The target is a Microcin J25-processing protein McjB C-terminal domain-containing protein from Micromonospora.

Target sequence: MATSGMVTLVRRANTAVRLVPGLIRLARGSGLAGVRLAFWTVRARRRVRRQLTRGGLPAVRLPGPPPGTDPDVMHRALRRDRANCLESALVRQRWYAARRISRTIVIGVTAPSAGFHAHAWLDGDTDAEREKMVELLRHPTPATWLS

Starting nanobody, numbered sequentially along its chain: QVQLVESGGGLVQPGGSLRLSCVASGFTSNLGYIEFMGWFRQAPGKEREGLSRILLSENGVTSYSDSVKGRFTISRDNAKNTVYLQMNSLKPEDTAVYYCARGLLKLAEMPFYDYWGQGTQVTVSS

In silico complex, binder last:
């Protein structure tokens, strides 16, 4: 009989709802799929940071995101987890790749007279900082992510 | 030991040309860093000004400040570990001490310059 499984499921749902106020609002607005995307996003961002530290861009490998949800959930999770521009670009690139959309990461640096600052974005982004940048390199979507 | 040594400065008349060299030694590649060489100048009583930067990777992307764009050209010879600044159409306003510097960008961090040359004087005067 499924009665024991039902009680366990209800307890797990109640526990998740009480853990973090942001998670409560997310579950009400985006459902379980939104919560799953938020968790995937935070784990992906943290994995990217570790991999970049170890071996730079070639070392980055990410699992696919959970299916079918609003990218605004991902964007908010990246901001709350304090992702920098490159970490955000890589996580977003992976998300687009799972939808079979190839977006290239662009990395740029300020002109010599404007100090020494770097920025990363996806091609097609509307990003005011990119206008101040000299492009250094492009990192296309890995082919293995597009299958 | 990392060293940067500038040469090629001197006295030149307005409209003239000079070619500065910056010889780098003791550098070792670090995993995860993107390396640059840059040229700067500082005139008496003024702040140090960034003029040009070259990426030391294969694509060799260059960039220039507006004050020198079109007149100055940065280039490099990797076999000699040397970076050049060709300065054409020199003006009295270009009179300054010129420095080269090595810059580093580790992805996801702020870039910085960690080594500087001693400087070479360029004087543009009649």
């Amino acid at each position: 009989m499924a009665t024991s499984g039902m009680v366990t499921l209800v307890r797990r749902a109640n526990t998740a709802v009480r853990l973090v106020p942001g998670l409560i609002r997310l579950a009400r607005g985006s459902g379980l799929a939104g919560v799953r995307l938020a968790f995937w996003t935070v784990r992906a961002r943290r994995r990217v940071r570790r991999q970049l530290t170890r071996g730079g861009l070639p070392a980055v490998r990410l699992p696919g995101p959970p299916p079918g949800t609003d990218p605004d959930v991902m964007h908010r999770a990246l901001r709350r987890d304090r992702a920098n521009c490159l970490e955000s670009a890589l996580v977003r690139q992976r998300w687009y790749a799972a939808r079979r959309i190839s977006r290239t990461i662009v990395i740029g640096v300020t002109a010599p007279s404007a100090g020494f600052h770097a920025h990363a974005w996806l091609d097609g982004d509307t990003d005011a900082e990119r206008e101040k940048m000299v492009e250094l390199l492009r990192h296309p979507t890995p082919a293995t992510w597009l299958s | 030991q990392v060293q940067l040594v500038e040469s090629g400065g001197g006295l030149v008349q307005p409209g003239g040309s000079l070619r500065l060299s910056c010889v780098a030694s003791g550098f070792t590649s670090n995993l995860g860093y993107i390396e640059f060489m840059g040229w700067f100048r500082q005139a008496p009583g003024k702040e140090r000004e960034g003029l040009s930067r070259i990426l030391l990777s294969e694509n060799g992307v260059t960039s220039y400040s507006d004050s020198v764009k079109g007149r100055f050209t940065i280039s490099r010879d990797n076999a000699k570990n040397t970076v050049y600044l060709q300065m054409n159409s020199l003006k009295p306003e270009d009179t300054a001490v010129y420095y080269c510097a090595r810059g580093l960008l580790k992805l996801a961090e702020m870039p910085f310059y960690d080594y500087w040359g001693q400087g070479t004087q360029v004087t543009v005067s009649s």

Every structure and binding outcome here is computed, and none is measured.

## Variant 1: F36V, R53F, G103M, L107R

We begin with four swaps in the binder. Phe36 rests on the target's Val109, Phe116 and Leu136. Arg53 hydrogen-bonds to the target backbone at Thr110 and Gly115 and lies against Pro112 and Phe116. Gly103 grazes target Phe116, and Leu107 meets target Leu57, Leu86 and Ile107.

In silico, these swaps should lower affinity sharply, so the starting design remains our incumbent, the best so far. The variant cannot be placed reliably on the target. Losing arginine's hydrogen bonds or pushing a charge into a hydrophobic patch could hurt, but we cannot separate the effects.

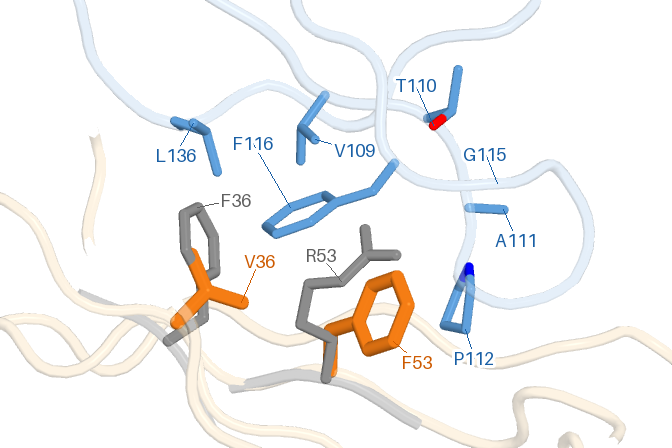
R53F and F36V, laid onto the earlier pose near target Val109, Pro112, Phe116 and Leu136, with old side chains gray, new ones orange and target residues blue. Throughout, dashed lines are the polar contacts of just the one model drawn; the text follows the consensus of the predictions, so the two can differ.

## Variant 2: T62L, L105I, L107I, M110Y

Here the binder's Thr62 and Met110 only brush target Val134 and His117, respectively. In CDR3, Leu105 sits on target Ala118, and Leu107 occupies that same hydrophobic patch.

Grafting these swaps onto the incumbent is predicted to loosen its grip greatly. No dependable binding geometry emerges. Isoleucine branches closer to the backbone than leucine and might distort the loop, though either of the other swaps could be responsible.

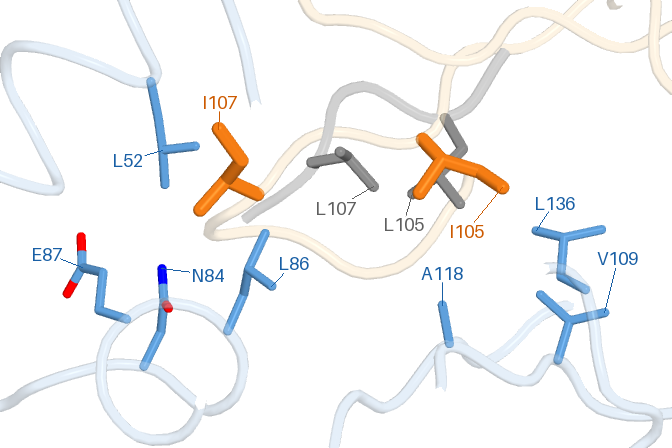
L107I and L105I near target Leu52, Leu86, Val109 and Ala118.

## Variant 3: L104N

Now take a single swap, to polar asparagine. The binder's Leu104, in CDR3, makes only glancing contact with target Phe116.

The binder with L104N is expected to bind far less avidly than the incumbent. Its placement becomes uncertain, which such a faint contact hardly explains. Perhaps asparagine in particular changes the shape CDR3 prefers.

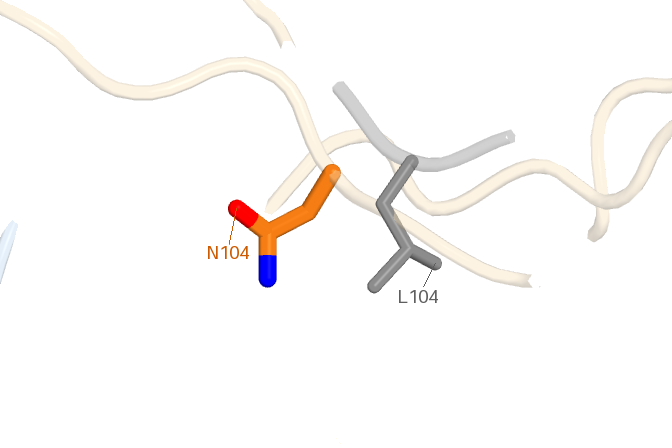
L104N, with no target residue close enough to be drawn.

## Variant 4: L107F

What about an aromatic ring where the binder's Leu107 meets target Leu57, Leu86 and Ile107?

The predicted effect of L107F is roughly neutral for binding, and leucine stays. Phenylalanine keeps those partners and reaches target Leu52, while its backbone hydrogen-bonds to target Asn84. The patch apparently has room for a larger hydrophobic group without rewarding it.

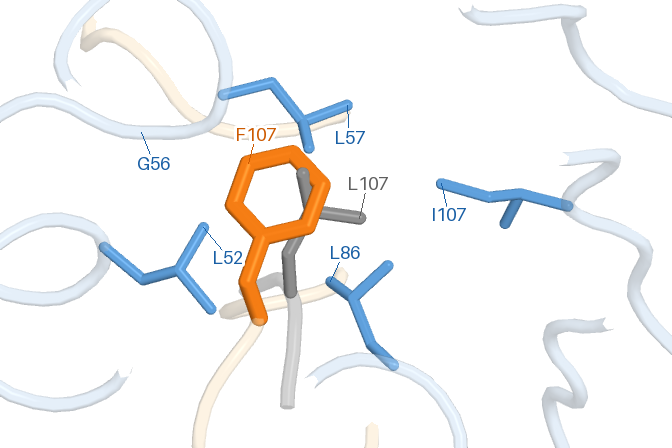
L107F among target Leu52, Leu57, Leu86 and Ile107.

## Variant 5: P111S

Further along CDR3, Pro111 lies against the target's Phe116, His117 and Ala118. Serine replaces its rigid ring with a small polar side chain.

When P111S is evaluated for binding, the computed call is favorable, and we have a new incumbent. Serine itself makes no lasting target contact, but the binder shifts. Its Ile34 now reaches target Ile107 and Leu137, and its Ala108 reaches target Leu52. Meanwhile, binder Phe36, Leu107 and Tyr113 let go of target Val109, Leu57 and Phe116, respectively. Removing proline probably frees the loop to settle differently.

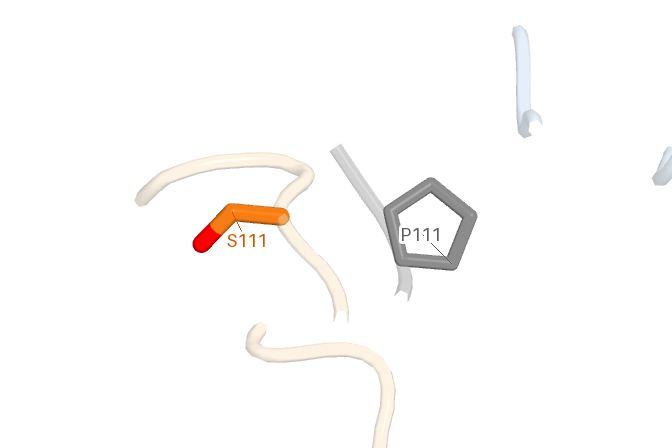
P111S, with the old binder laid onto the new pose and no target residue near enough to draw.

## Variant 6: A108Y

The binder's Ala108 now nestles against Leu52 and Thr53 on a target helix, with its backbone hydrogen-bonded to target Arg49 and Asn84.

The A108Y variant shows poorer predicted binding. Tyrosine lies against target Arg49, Leu52 and Thr53 and keeps the bond to Asn84, but the bond to Arg49 goes. Elsewhere, binder Arg53 loses its bond to target Gly115, and binder Phe112 leaves target His117 and Ala118. The ring may be levering other parts of the interface apart.

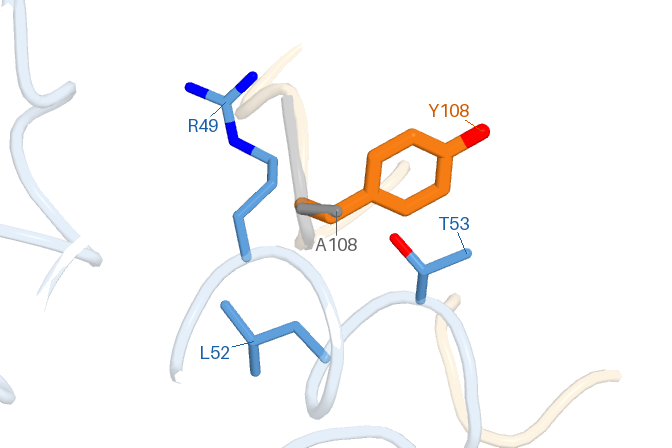
A108Y beside target Arg49, Leu52 and Thr53.

## Variant 7: I34Y

Let's move to CDR1, where Ile34 touches the target's Ile107 and Leu137.

In silico, I34Y should not appreciably alter affinity, so isoleucine remains. Tyrosine holds on to target Leu137 but gives up Ile107. Its broader surface may make up for the missing contact.

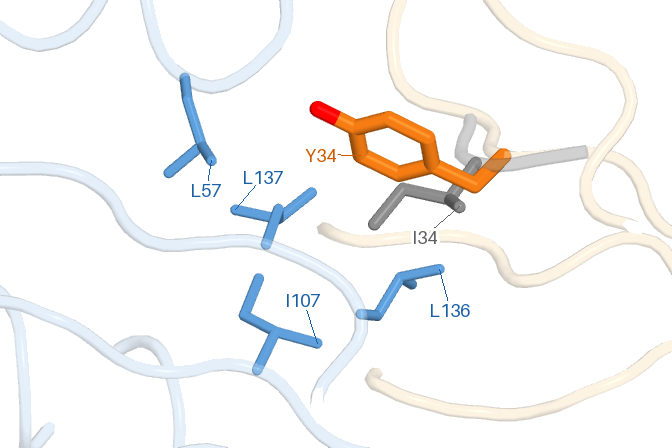
I34Y near target Leu57, Ile107, Leu136 and Leu137.

## Variant 8: L105W

Back in CDR3, Leu105, resting on target Ala118, becomes tryptophan.

Grafting L105W onto the incumbent loosens its modelled grip. Tryptophan spans target Val109, Ala118 and Leu136, yet binder Phe112 again loses target His117 and Ala118. The likely lesson is that a bulky residue can gain contacts at a neighbor's expense.

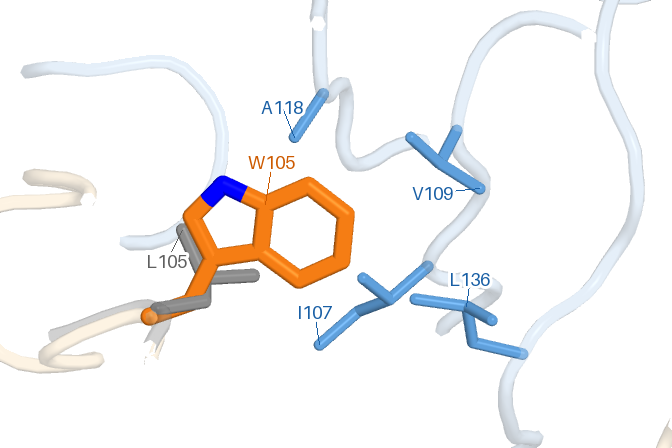
L105W near target Ile107, Val109, Ala118 and Leu136.

## Variant 9: R53Y

Recall that Arg53, in CDR2, bonds to the target backbone at Thr110 and Gly115 while leaning on Pro112 and Phe116.

The binder with R53Y is predicted to bind about as avidly as the incumbent, which keeps its arginine. The hydrogen bonds disappear, and tyrosine covers target Val109, Pro112 and Phe116. Aromatic packing seems able to compensate for the polar interactions here.

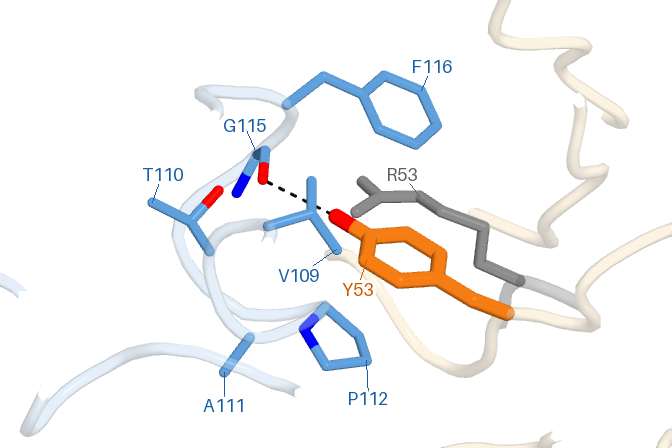
R53Y beside target Val109, Thr110, Pro112, Gly115 and Phe116.

## Variant 10: F36L

Since the binder shifted, its Phe36 in CDR1 rests on just Leu136 of the target. Leucine is also hydrophobic, but smaller and more flexible.

For F36L, the predicted effect is favorable for binding, and the swap joins P111S in the incumbent. Leucine touches both Phe116 and Leu136 on the target, although binder Ala108 slips off target Leu52. It plausibly fits this space more comfortably than a flat ring.

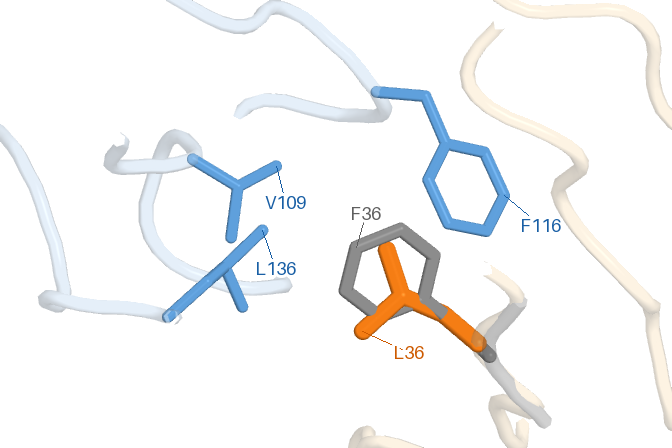
F36L among target Val109, Phe116 and Leu136.

## Variant 11: G32L, G103K, A108R, M110G

The binder's Gly32 skims target Leu52 and Gly56, and its Gly103 skims target Phe116. Ala108 touches target Thr53 and bonds through its backbone to Asn84. Met110 now lies across target Cys85, Leu86, Ala118 and His119.

Evaluated together, these swaps get a strongly unfavorable computed call for binding. There is no trustworthy complex to inspect. Glycine would erase methionine's packing, and arginine could crowd the target helix, but neither swap is tested alone.

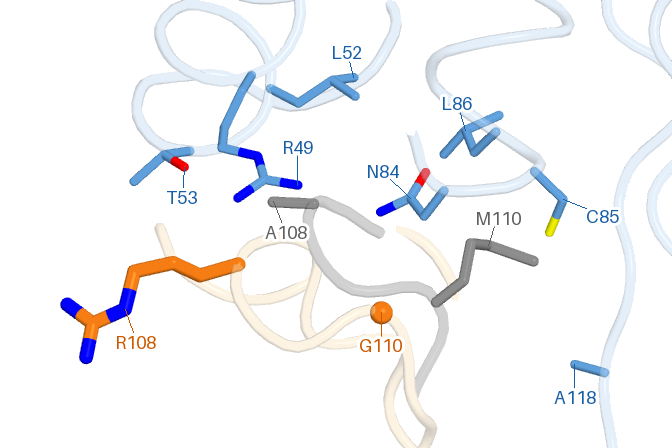
M110G and A108R near target Arg49, Thr53, Asn84, Cys85, Leu86 and Ala118.

## Variant 12: L55Y

In CDR2, Leu55 sits against Leu136 on a target strand.

The L55Y variant shows essentially unchanged predicted binding, and the incumbent stands. Tyrosine extends over target Leu136 and Leu137, while binder Arg53 loses a contact it has by now with target Val109. Gain and loss may simply cancel.

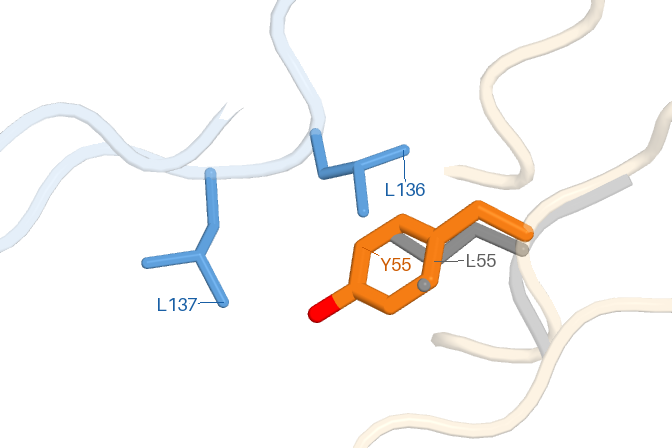
L55Y beside target Leu136 and Leu137.

## Variant 13: A108I

We return to the binder's Ala108, with its contact to target Thr53 and backbone bond to Asn84. This time it becomes isoleucine.

In silico, A108I should lower affinity by a large margin. Yet isoleucine touches target Arg49, Leu52 and Thr53, and its backbone bonds to Arg49 and Asn84, so the contacts don't explain the drop. Taken with the tyrosine result, it suggests that bulk is costly here, and branching near the backbone may add strain.

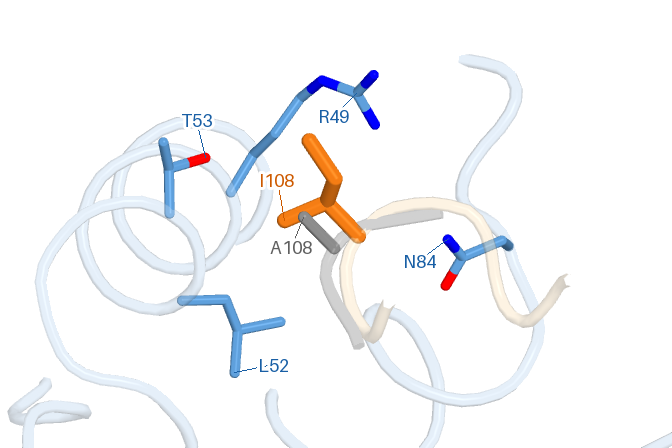
A108I near target Arg49, Leu52, Thr53 and Asn84.

## Variant 14: G32A

Next comes a single methyl group, added where Gly32 in CDR1 lightly touches target Leu52 and Gly56.

Grafting G32A onto the incumbent leaves its predicted grip about the same, so the swap is not adopted here. Alanine brushes target Leu52, Thr53, Gly55 and Gly56. Binder Ala108 regains target Leu52 while binder Leu31 loses target Gly55, which looks like an even trade.

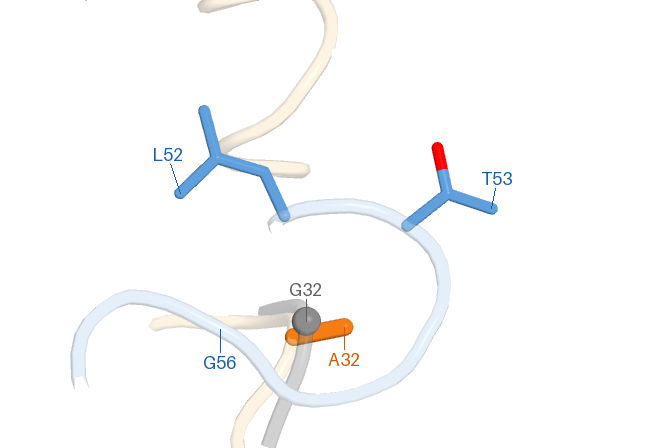
G32A near target Leu52, Thr53 and Gly56.

## Variant 15: L31P

Next door, the binder's Leu31 rests on Gly55 in a target loop. Proline shortens the side chain and constrains the backbone.

With L31P, the binder is expected to bind about as avidly as the incumbent, and leucine stays. Proline still meets target Gly55, suggesting that this contact doesn't require leucine's length.

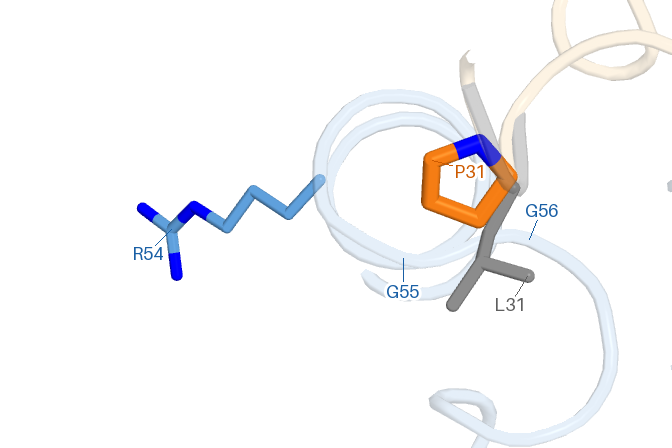
L31P beside target Arg54, Gly55 and Gly56.

## Variant 16: G32A, I34L, L55Y, L104R

Two familiar swaps now arrive with two new ones. In the incumbent, Gly32 grazes target Leu52 and Gly56, Ile34 touches target Leu137, and Leu55 touches target Leu136. Its Leu104 has no persistent target partner.

The predicted effect of this set is favorable for binding, and all four swaps enter the incumbent. Binder Ala32 settles on target Thr53, Leu34 reaches target Ile107 as well as Leu137, and Tyr55 stays on target Leu136. Binder Arg104 finds no steady partner either. Elsewhere, binder Ala108 recovers target Leu52, and binder Arg53 loses target Val109.

Closer CDR1 packing is a plausible explanation. G32A and L55Y are each neutral alone, but we cannot tell whether I34L, L104R or the combination brings the gain.

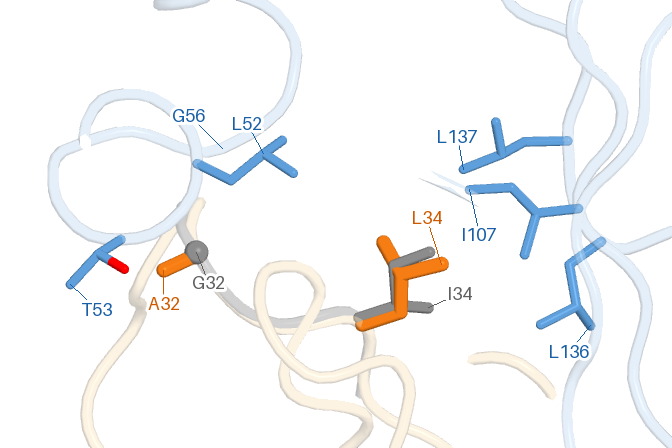
I34L and G32A near target Leu52, Thr53, Ile107 and Leu137.

## Variant 17: K106R

Lys106, in CDR3, has no sustained contact with the target. Arginine preserves its positive charge and offers more hydrogen-bond donors.

Evaluated for binding, K106R gets a computed call of roughly neutral, and lysine stays. Arginine doesn't engage the target steadily either, which probably explains the indifference.

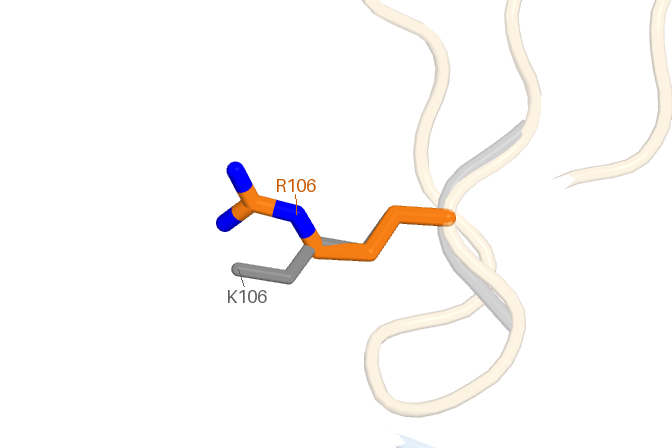
K106R, with no target residue close enough to appear.

## What the predictions favor

The best design overall is variant 16, carrying G32A, I34L, F36L, L55Y, L104R and P111S. It is predicted to bind far better than the starting nanobody, and its interface is modelled with confidence.

Final sequence: QVQLVESGGGLVQPGGSLRLSCVASGFTSNLAYLELMGWFRQAPGKEREGLSRIYLSENGVTSYSDSVKGRFTISRDNAKNTVYLQMNSLKPEDTAVYYCARGRLKLAEMSFYDYWGQGTQVTVSS

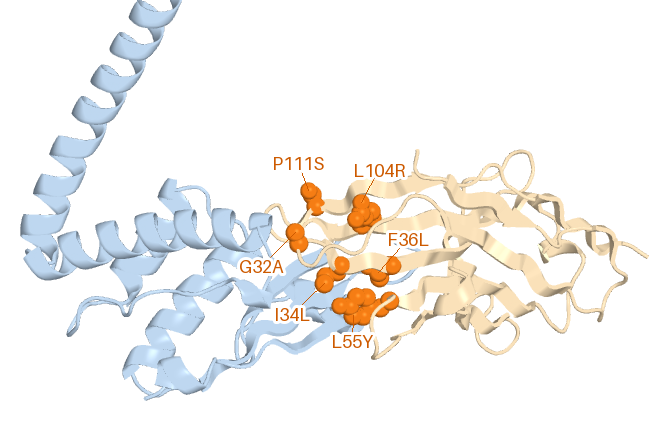
The whole final complex, with the target pale blue, the binder pale orange and side chains that differ from the start as orange spheres.

So what does this target want? The predictions favor a largely hydrophobic surface. Target Phe116 is surrounded by binder Phe40, Arg53, Ala101, Phe112 and Asp114. Binder Leu34, Leu36 and Tyr55 cover the target strand residues Ile107, Leu136 and Leu137, with leucine preferred to phenylalanine at 36. The long, flexible Met110 of the binder spreads over target Asn84 to Leu86 and Ala118 to Ala120.

Hydrogen bonds supplement that packing: binder Arg53 to the target backbone at Thr110 and Gly115, binder Asn59 to the backbone of target Leu136, and the backbone of binder Ala108 to target Asn84.

Within the binder's CDR3, the predictions favor small alanine at 108, leucine over tryptophan at 105, leucine or phenylalanine at 107, and serine over proline at 111. They tolerate tyrosine at 53 and proline at 31. They advise against asparagine at 104, despite its minimal contact, and against extra bulk at 105 or 108, where touching more of the target comes with weaker predicted binding.